Client: The target is a LexA family protein from bacteria, perhaps a single domain of it, and the binder is a nanobody.
Target sequence: MAFGGCVRKMCWPDAYPAATYLVRIRGDSLRDLGILDGDIAVVDRSIEARQGQVVVAVVRGEFTAKVLMFEGGIPVLRAANADYPDIRLQPEEDLEVFGVVTSIVCRGLVAA
Starting design: EVQLVESGGGLVQAGGSLRLSCVASGIDLSKYGLAWYRQPPGNERDWVATIWGSQKFYADSVKGRFTVSRDNAKNTLYLQMNSLEPEDTATYYCWDRERDIWGQGTLVTVSS
How does the starting design sit on the target?

Consultant: Nothing here has been tested at the bench: the structures and the effects on binding are all model predictions. In the modelled complex, CDR2 does much of the work. Phe57 lies against target Leu68, Phe70, Pro75, Leu95 and Val97. Trp52 covers target Ile74, Pro75 and Leu89, and its side chain hydrogen-bonds to the backbone of Glu93. Gln55 sits by Glu96 and Val97, and Thr50 bonds to the backbone of Gly73. In CDR1, Tyr32 rests on the target's Pro91-to-Asp94 loop. In CDR3, Trp95 and Arg97 meet Ile74, while Glu98 meets Pro91. The framework adds Tyr37, Trp47 and Lys63, the last beside target Glu48, Ala49 and Arg50. Each variant below is compared with the parent, meaning the best design so far.

Client: Start with CDR3. What does Arg97→Tyr do?

Consultant: Arg97 touches only target Ile74. Predicted binding is stronger with Tyr, so this variant becomes the parent. Tyr97 keeps Ile74 and adds Pro91, and nearby Trp52 now also reaches target Gln90. A likely reason is that an aromatic ring suits this nonpolar pair better than a charged chain.

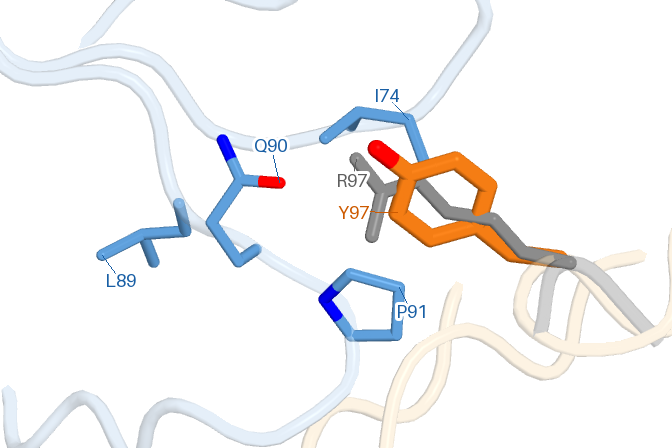
Arg97→Tyr in close-up, with the old side chain in gray, the new one in orange and target residues Ile74, Leu89, Gln90 and Pro91 in blue. Only one of the repeated predictions is pictured each time, with dashes for its possible hydrogen bonds; the text counts only contacts that most of the models share.

Client: Next, CDR2: Trp52→Tyr. One aromatic residue replaces another.

Consultant: Trp52 spans target Ile74, Pro75, Leu89 and Gln90 and bonds to the backbone of Glu93. The mutation is predicted to weaken binding by a large margin, and the parent stays. The model gives Tyr52 no dependable placement, so its contacts can't be read. Tyr is smaller than Trp and may cover less of the surface in this sequence.

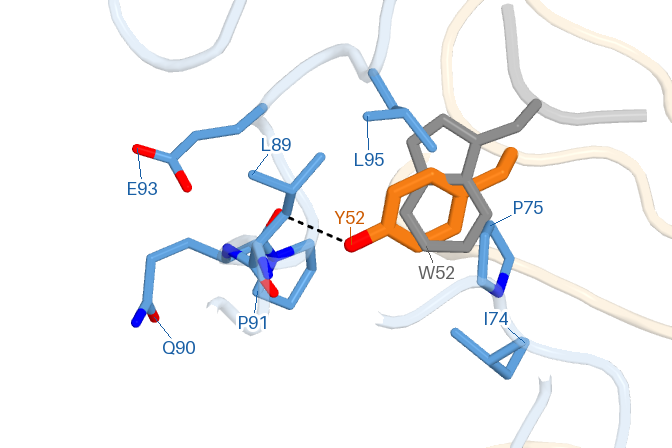
Trp52→Tyr, shown with target residues Ile74, Pro75, Leu89, Gln90, Pro91, Glu93 and Leu95.

Client: What about a double variant in CDR2, Thr50→Asp + Lys56→Ile?

Consultant: Thr50 hydrogen-bonds through its side chain to the backbone of target Gly73, and Lys56 makes only slight contact with target Glu48. The calculation strongly disfavors the pair, which is dropped. Neither new side chain is placed with confidence. The swap puts a negative charge at 50 and removes a positive one near Glu48; either could hurt, and this variant can't separate them.

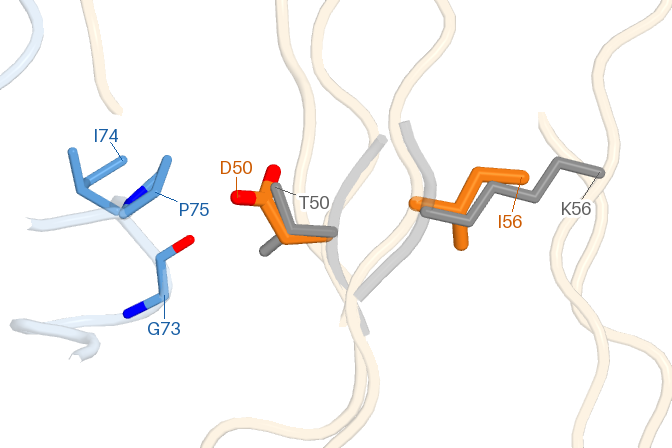
Thr50→Asp + Lys56→Ile, laid onto the parent's pose, with target residues Gly73, Ile74 and Pro75.

Client: Back to position 52, with Trp52→Phe.

Consultant: The parent still has Trp there, lying over Ile74, Pro75, Leu89 and Gln90 of the target and bonded to the Glu93 backbone. The Phe variant ranks far lower, and the parent is kept. Its pose at this position is unreliable. Phe keeps an aromatic ring, but its side chain can't form a hydrogen bond, so losing the link to Glu93 is a plausible part of the cost.

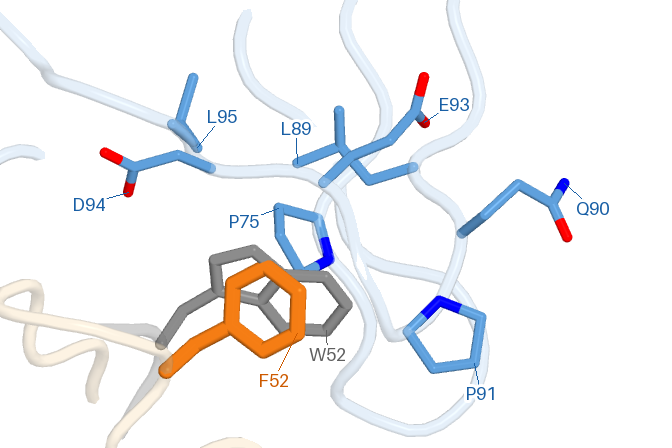
Trp52→Phe, laid onto the parent's pose, with target residues Pro75, Leu89, Gln90, Pro91, Glu93, Asp94 and Leu95.

Client: And Trp52→Ala, which removes the ring altogether?

Consultant: The same set of Trp52 contacts is at stake. Predicted binding is again much weaker, and the parent doesn't change. No trustworthy position emerges for Ala52. The probable reason is simple: a methyl group can neither cover that nonpolar surface nor make the side-chain hydrogen bond.

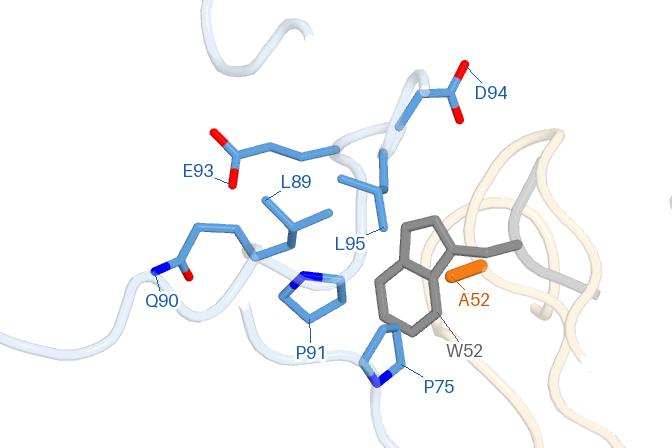
Trp52→Ala, with target residues Pro75, Leu89, Gln90, Pro91, Glu93, Asp94 and Leu95.

Client: Now Phe57→Tyr, also in CDR2. It adds just one hydroxyl.

Consultant: Phe57 is surrounded by nonpolar target residues: Leu68, Phe70, Pro75, Leu95 and Val97. Adding the hydroxyl is predicted to weaken binding greatly, so Phe57 stays. The model is unsure where Tyr57 goes. A polar group probably fits poorly among such greasy neighbors.

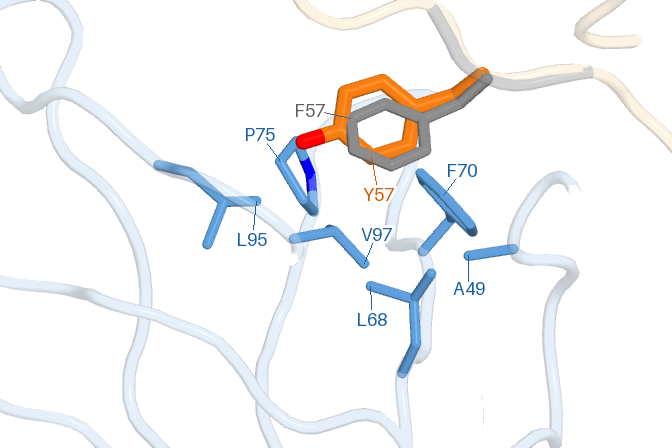
Phe57→Tyr, laid onto the parent's pose, with target residues Ala49, Leu68, Phe70, Pro75, Leu95 and Val97.

Client: How does Tyr58→Phe + Tyr97→Pro compare with the parent?

Consultant: Tyr58, in CDR2, just grazes target Glu48, while Tyr97 sits on Ile74 and Pro91. The double variant ranks far lower and isn't carried forward. Phe58 has no lasting contact with the target, and Pro97 keeps Ile74 but loses Pro91. The missing ring at 97 may matter, though the two mutations come together and the blame can't be assigned.

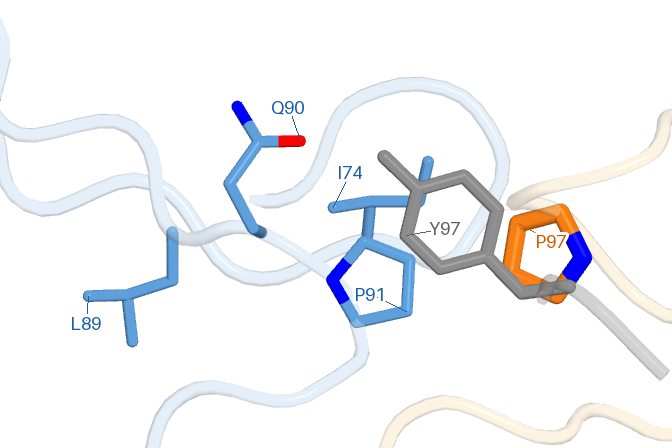
The Tyr97→Pro half of the double variant, with target residues Ile74, Leu89, Gln90 and Pro91.

Client: Another pair: Phe57→Leu + Trp95→Arg.

Consultant: Phe57 makes the nonpolar contacts already described, and Trp95, in CDR3, lies on target Ile74. Predicted binding is sharply reduced, and the parent stands. Neither replacement has a pose worth interpreting. Leu is smaller than Phe, and Arg brings charge to a nonpolar neighbor; both changes look unhelpful, but their shares are unknown.

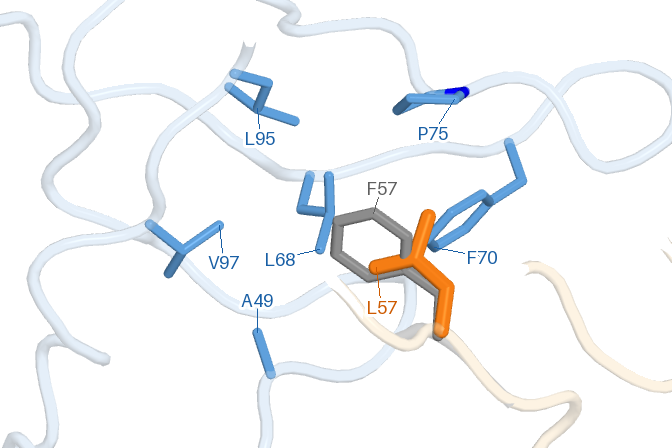
The Phe57→Leu half of the double variant, laid onto the parent's pose, with target residues Ala49, Leu68, Phe70, Pro75, Leu95 and Val97.

Client: What happens with Tyr32→Met + Tyr58→Phe?

Consultant: Tyr32 lies along target Pro91, Glu92, Glu93 and Asp94; Tyr58 still makes only its light contact with Glu48. Predicted binding is essentially unchanged, so the parent is retained. Met32 touches the same four residues, and Phe58 grazes Glu48 as Tyr58 did. Elsewhere, Trp52 loses Gln90, and binder Asp60 loses a salt bridge with target Arg50. Met is long and flexible enough to stand in for Tyr here, which may explain the level result.

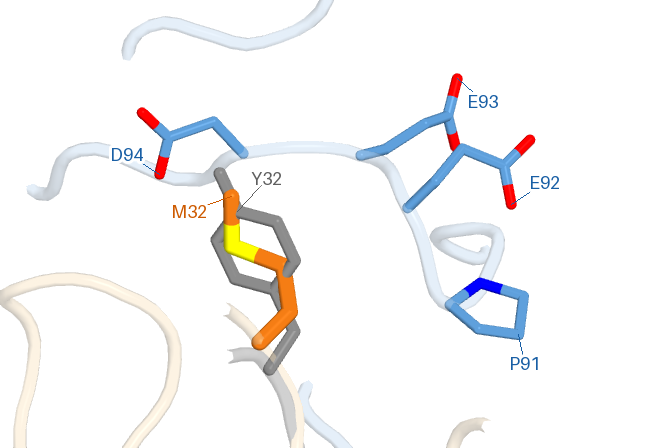
The Tyr32→Met half of the double variant, with target residues Pro91, Glu92, Glu93 and Asp94.

Client: Position 97 again, this time Tyr97→Lys.

Consultant: Tyr97 rests on target Ile74 and Pro91. The Lys variant is strongly disfavored by the calculation, and Tyr97 remains in the parent. Lys97 can't be placed with any certainty. As with the original Arg, a charged chain seems a poorer partner than an aromatic ring for these two nonpolar residues.

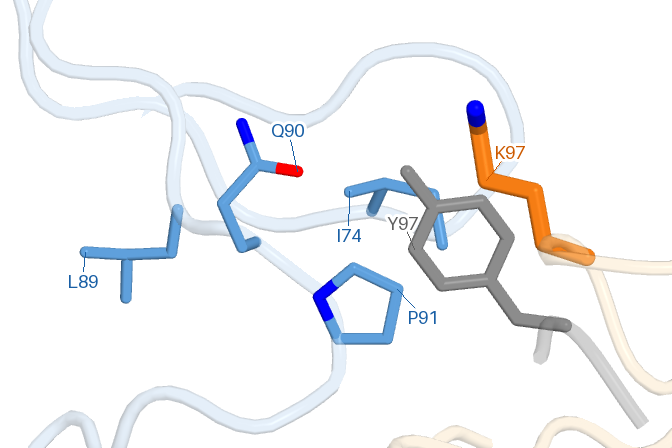
Tyr97→Lys, with target residues Ile74, Leu89, Gln90 and Pro91.

Client: And Tyr58→Thr, on its own?

Consultant: Tyr58 has had only that marginal contact with target Glu48. With Thr, predicted binding is improved, and this variant is the new parent. Thr58 now hydrogen-bonds to Glu48 through both its backbone and its side chain. A short polar residue probably suits an acidic partner better than a large ring that hardly meets it.

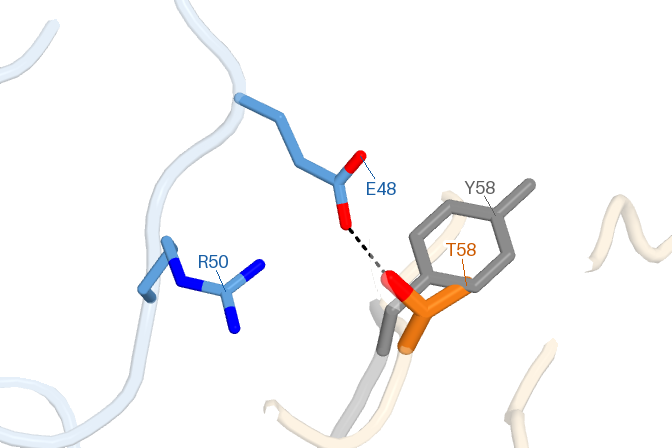
Tyr58→Thr, with target residues Glu48 and Arg50.

Client: Take that parent and try Gln55→Asn + Glu98→Arg.

Consultant: Gln55 sits against target Glu96 and Val97, and Glu98, in CDR3, touches Pro91. The variant ranks about level with the parent, which is kept. Asn55 bonds to the backbone of Val97 but gives up Glu96. Arg98 keeps Pro91 and forms a salt bridge with target Glu92. The contacts gained don't translate into a predicted advantage; a gain at one position may offset a loss at the other, but the pair can't show that.

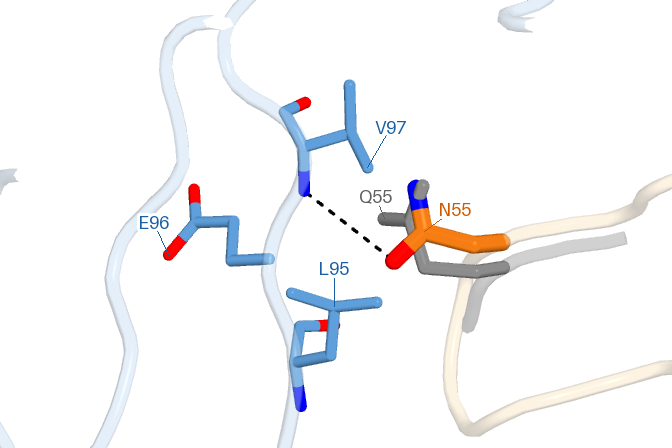
The Gln55→Asn half of the double variant, with target residues Leu95, Glu96 and Val97.

Client: The parent has changed since Trp52→Tyr was tried. What does it do now?

Consultant: In this parent Trp52 meets target Ile74, Pro75, Leu89, Gln90 and Leu95 and bonds to the Glu93 backbone. The mutation is once more predicted to weaken binding by a wide margin, so Trp52 stays. This time Tyr52 has a readable pose: it touches Pro75, Leu89 and Leu95 and bonds to the backbones of Gln90 and Glu93. Tyr97 also gains a bond to the backbone of Leu89. The lost contact with Ile74 may count against it, but the contacts alone don't account for so large a drop.

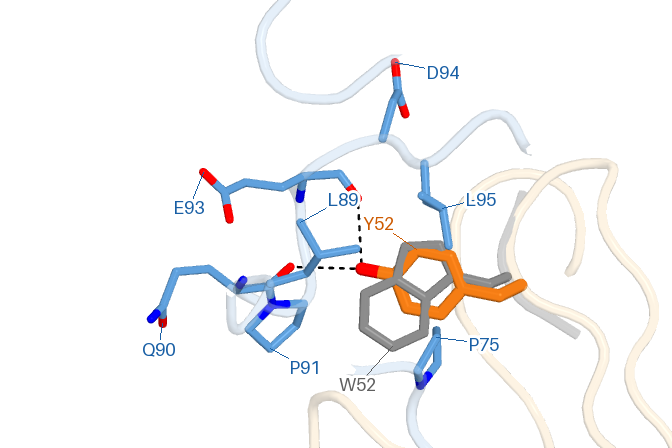
Trp52→Tyr in the Thr58 parent, with target residues Pro75, Leu89, Gln90, Pro91, Glu93, Asp94 and Leu95.

Client: Suppose the same mutation comes with a CDR3 partner: Trp52→Tyr + Glu98→Lys.

Consultant: Trp52 has the contacts just listed, and Glu98 touches target Pro91. Together the mutations are predicted to strengthen binding, and the double variant becomes the parent. Tyr52 now reaches Ile74, Pro75, Leu89, Glu93, Asp94 and Leu95, with bonds to the backbones of Gln90 and Glu93. Tyr97 bonds to the Leu89 backbone, while Phe57 lets go of Leu95. Lys98 still touches only Pro91.

Client: So is Lys98 the cause?

Consultant: Tyr52 alone ranks far lower in the same parent, so the gain depends on having Lys98 alongside it. Glu98→Lys was never tried alone, so its own effect is unknown. Replacing a negative charge with a positive one near the target's acidic Glu92, Glu93 and Asp94 may help, though Arg98, paired with Asn55, brought no predicted gain.

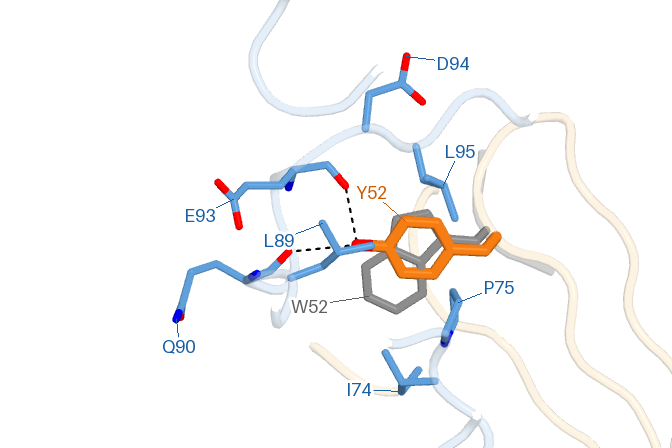
The Trp52→Tyr half of the double variant, with target residues Ile74, Pro75, Leu89, Gln90, Glu93, Asp94 and Leu95.

Client: With acidic residues so close, what about Tyr52→Arg?

Consultant: Tyr52 has the broad contacts and two backbone bonds just described. Predicted binding is far weaker with Arg, and Tyr52 is retained. The model finds no convincing position for the new side chain. Nearby acids might seem inviting, but Tyr52 also covers Ile74, Pro75, Leu89 and Leu95, and a charged chain is probably a poor cover for those.

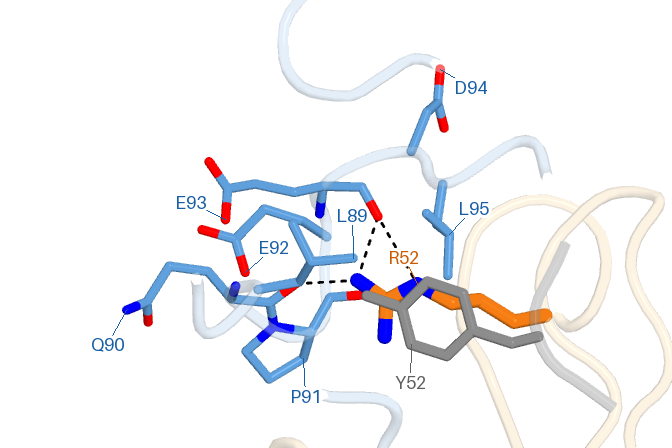
Tyr52→Arg, with target residues Leu89, Gln90, Pro91, Glu92, Glu93, Asp94 and Leu95.

Client: Lys56→Thr, then, at a residue that seems to do little.

Consultant: Lys56 has only a glancing contact with target Glu48. Even so, the variant ranks far lower, and the parent keeps Lys56. Thr56 makes the same faint contact, so the contacts don't explain the drop. Losing a positive charge near an acidic residue is one possible cause.

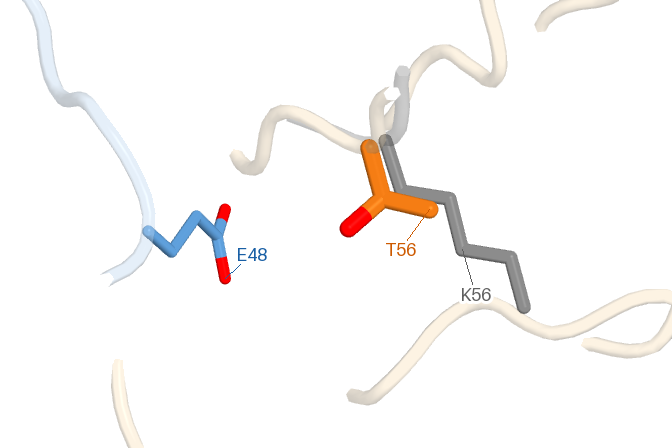
Lys56→Thr, with target residue Glu48.

Client: And Phe57→Leu by itself?

Consultant: In this parent Phe57 meets target Leu68, Phe70, Pro75 and Val97. The calculation disfavors Leu heavily, and the parent is unchanged. Leu57 has no reliable pose. Leu is nonpolar too, so the likely shortfall is its smaller size and missing ring. Here the mutation stands alone, so the predicted loss belongs to it.

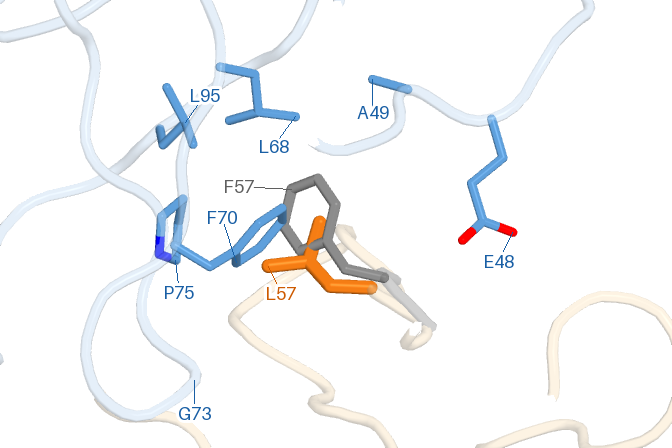
Phe57→Leu, laid onto the parent's pose, with target residues Glu48, Ala49, Leu68, Phe70, Gly73, Pro75 and Leu95.

Client: Which design comes out on top overall?

Consultant: The best is the parent from Trp52→Tyr + Glu98→Lys, which also carries Arg97→Tyr and Tyr58→Thr. It is predicted to bind far more strongly than the starting design, and its modelled interface is confident.
Final design: EVQLVESGGGLVQAGGSLRLSCVASGIDLSKYGLAWYRQPPGNERDWVATIYGSQKFTADSVKGRFTVSRDNAKNTLYLQMNSLEPEDTATYYCWDYKRDIWGQGTLVTVSS

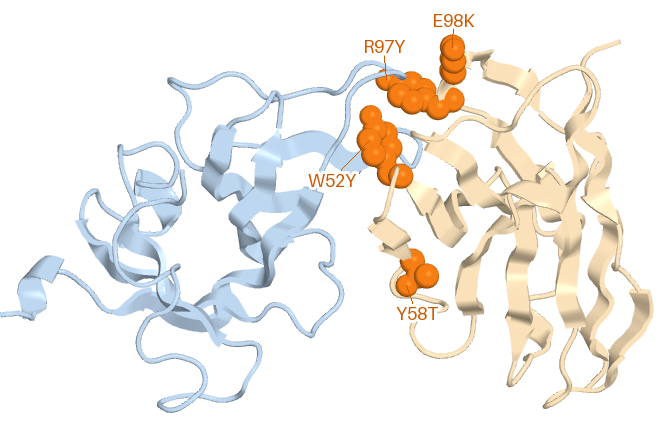
The whole final complex, with the target in pale blue, the binder in pale orange and the side chains that differ from the start as orange spheres.

Client: What does this target want from a binder?

Consultant: The predictions favor a nonpolar, aromatic center with polar and positively charged residues around it. Position 57 needs Phe: Tyr and Leu each rank far lower alone. Position 52 needs a broad aromatic side chain that can also hydrogen-bond. Trp serves with Glu98, and Tyr is favored only alongside Lys98; Phe, Ala and Arg all fare badly. At 97, Tyr suits target Ile74 and Pro91 better than Arg or Lys, and Pro ranks poorly in a pair.

At the edge, Thr58 bonds to target Glu48, and Lys56 is worth keeping although its contacts don't show why. Position 32 seems tolerant, since Met paired with Phe58 changes little. Positions 55 and 98 also accept Asn and Arg together without a predicted gain or loss. Thr50 and Trp95 are sensible to keep, but they were changed only in pairs, so their separate worth is unproven. Tyr37, Trp47 and Lys63 make contacts too, but were never varied.

What to avoid is a charged side chain over the nonpolar patch at 52 or 97, a polar group at 57, or a smaller residue at 57. It is also unwise to judge a mutation in only one background: Trp52→Tyr falls well behind until Glu98→Lys accompanies it.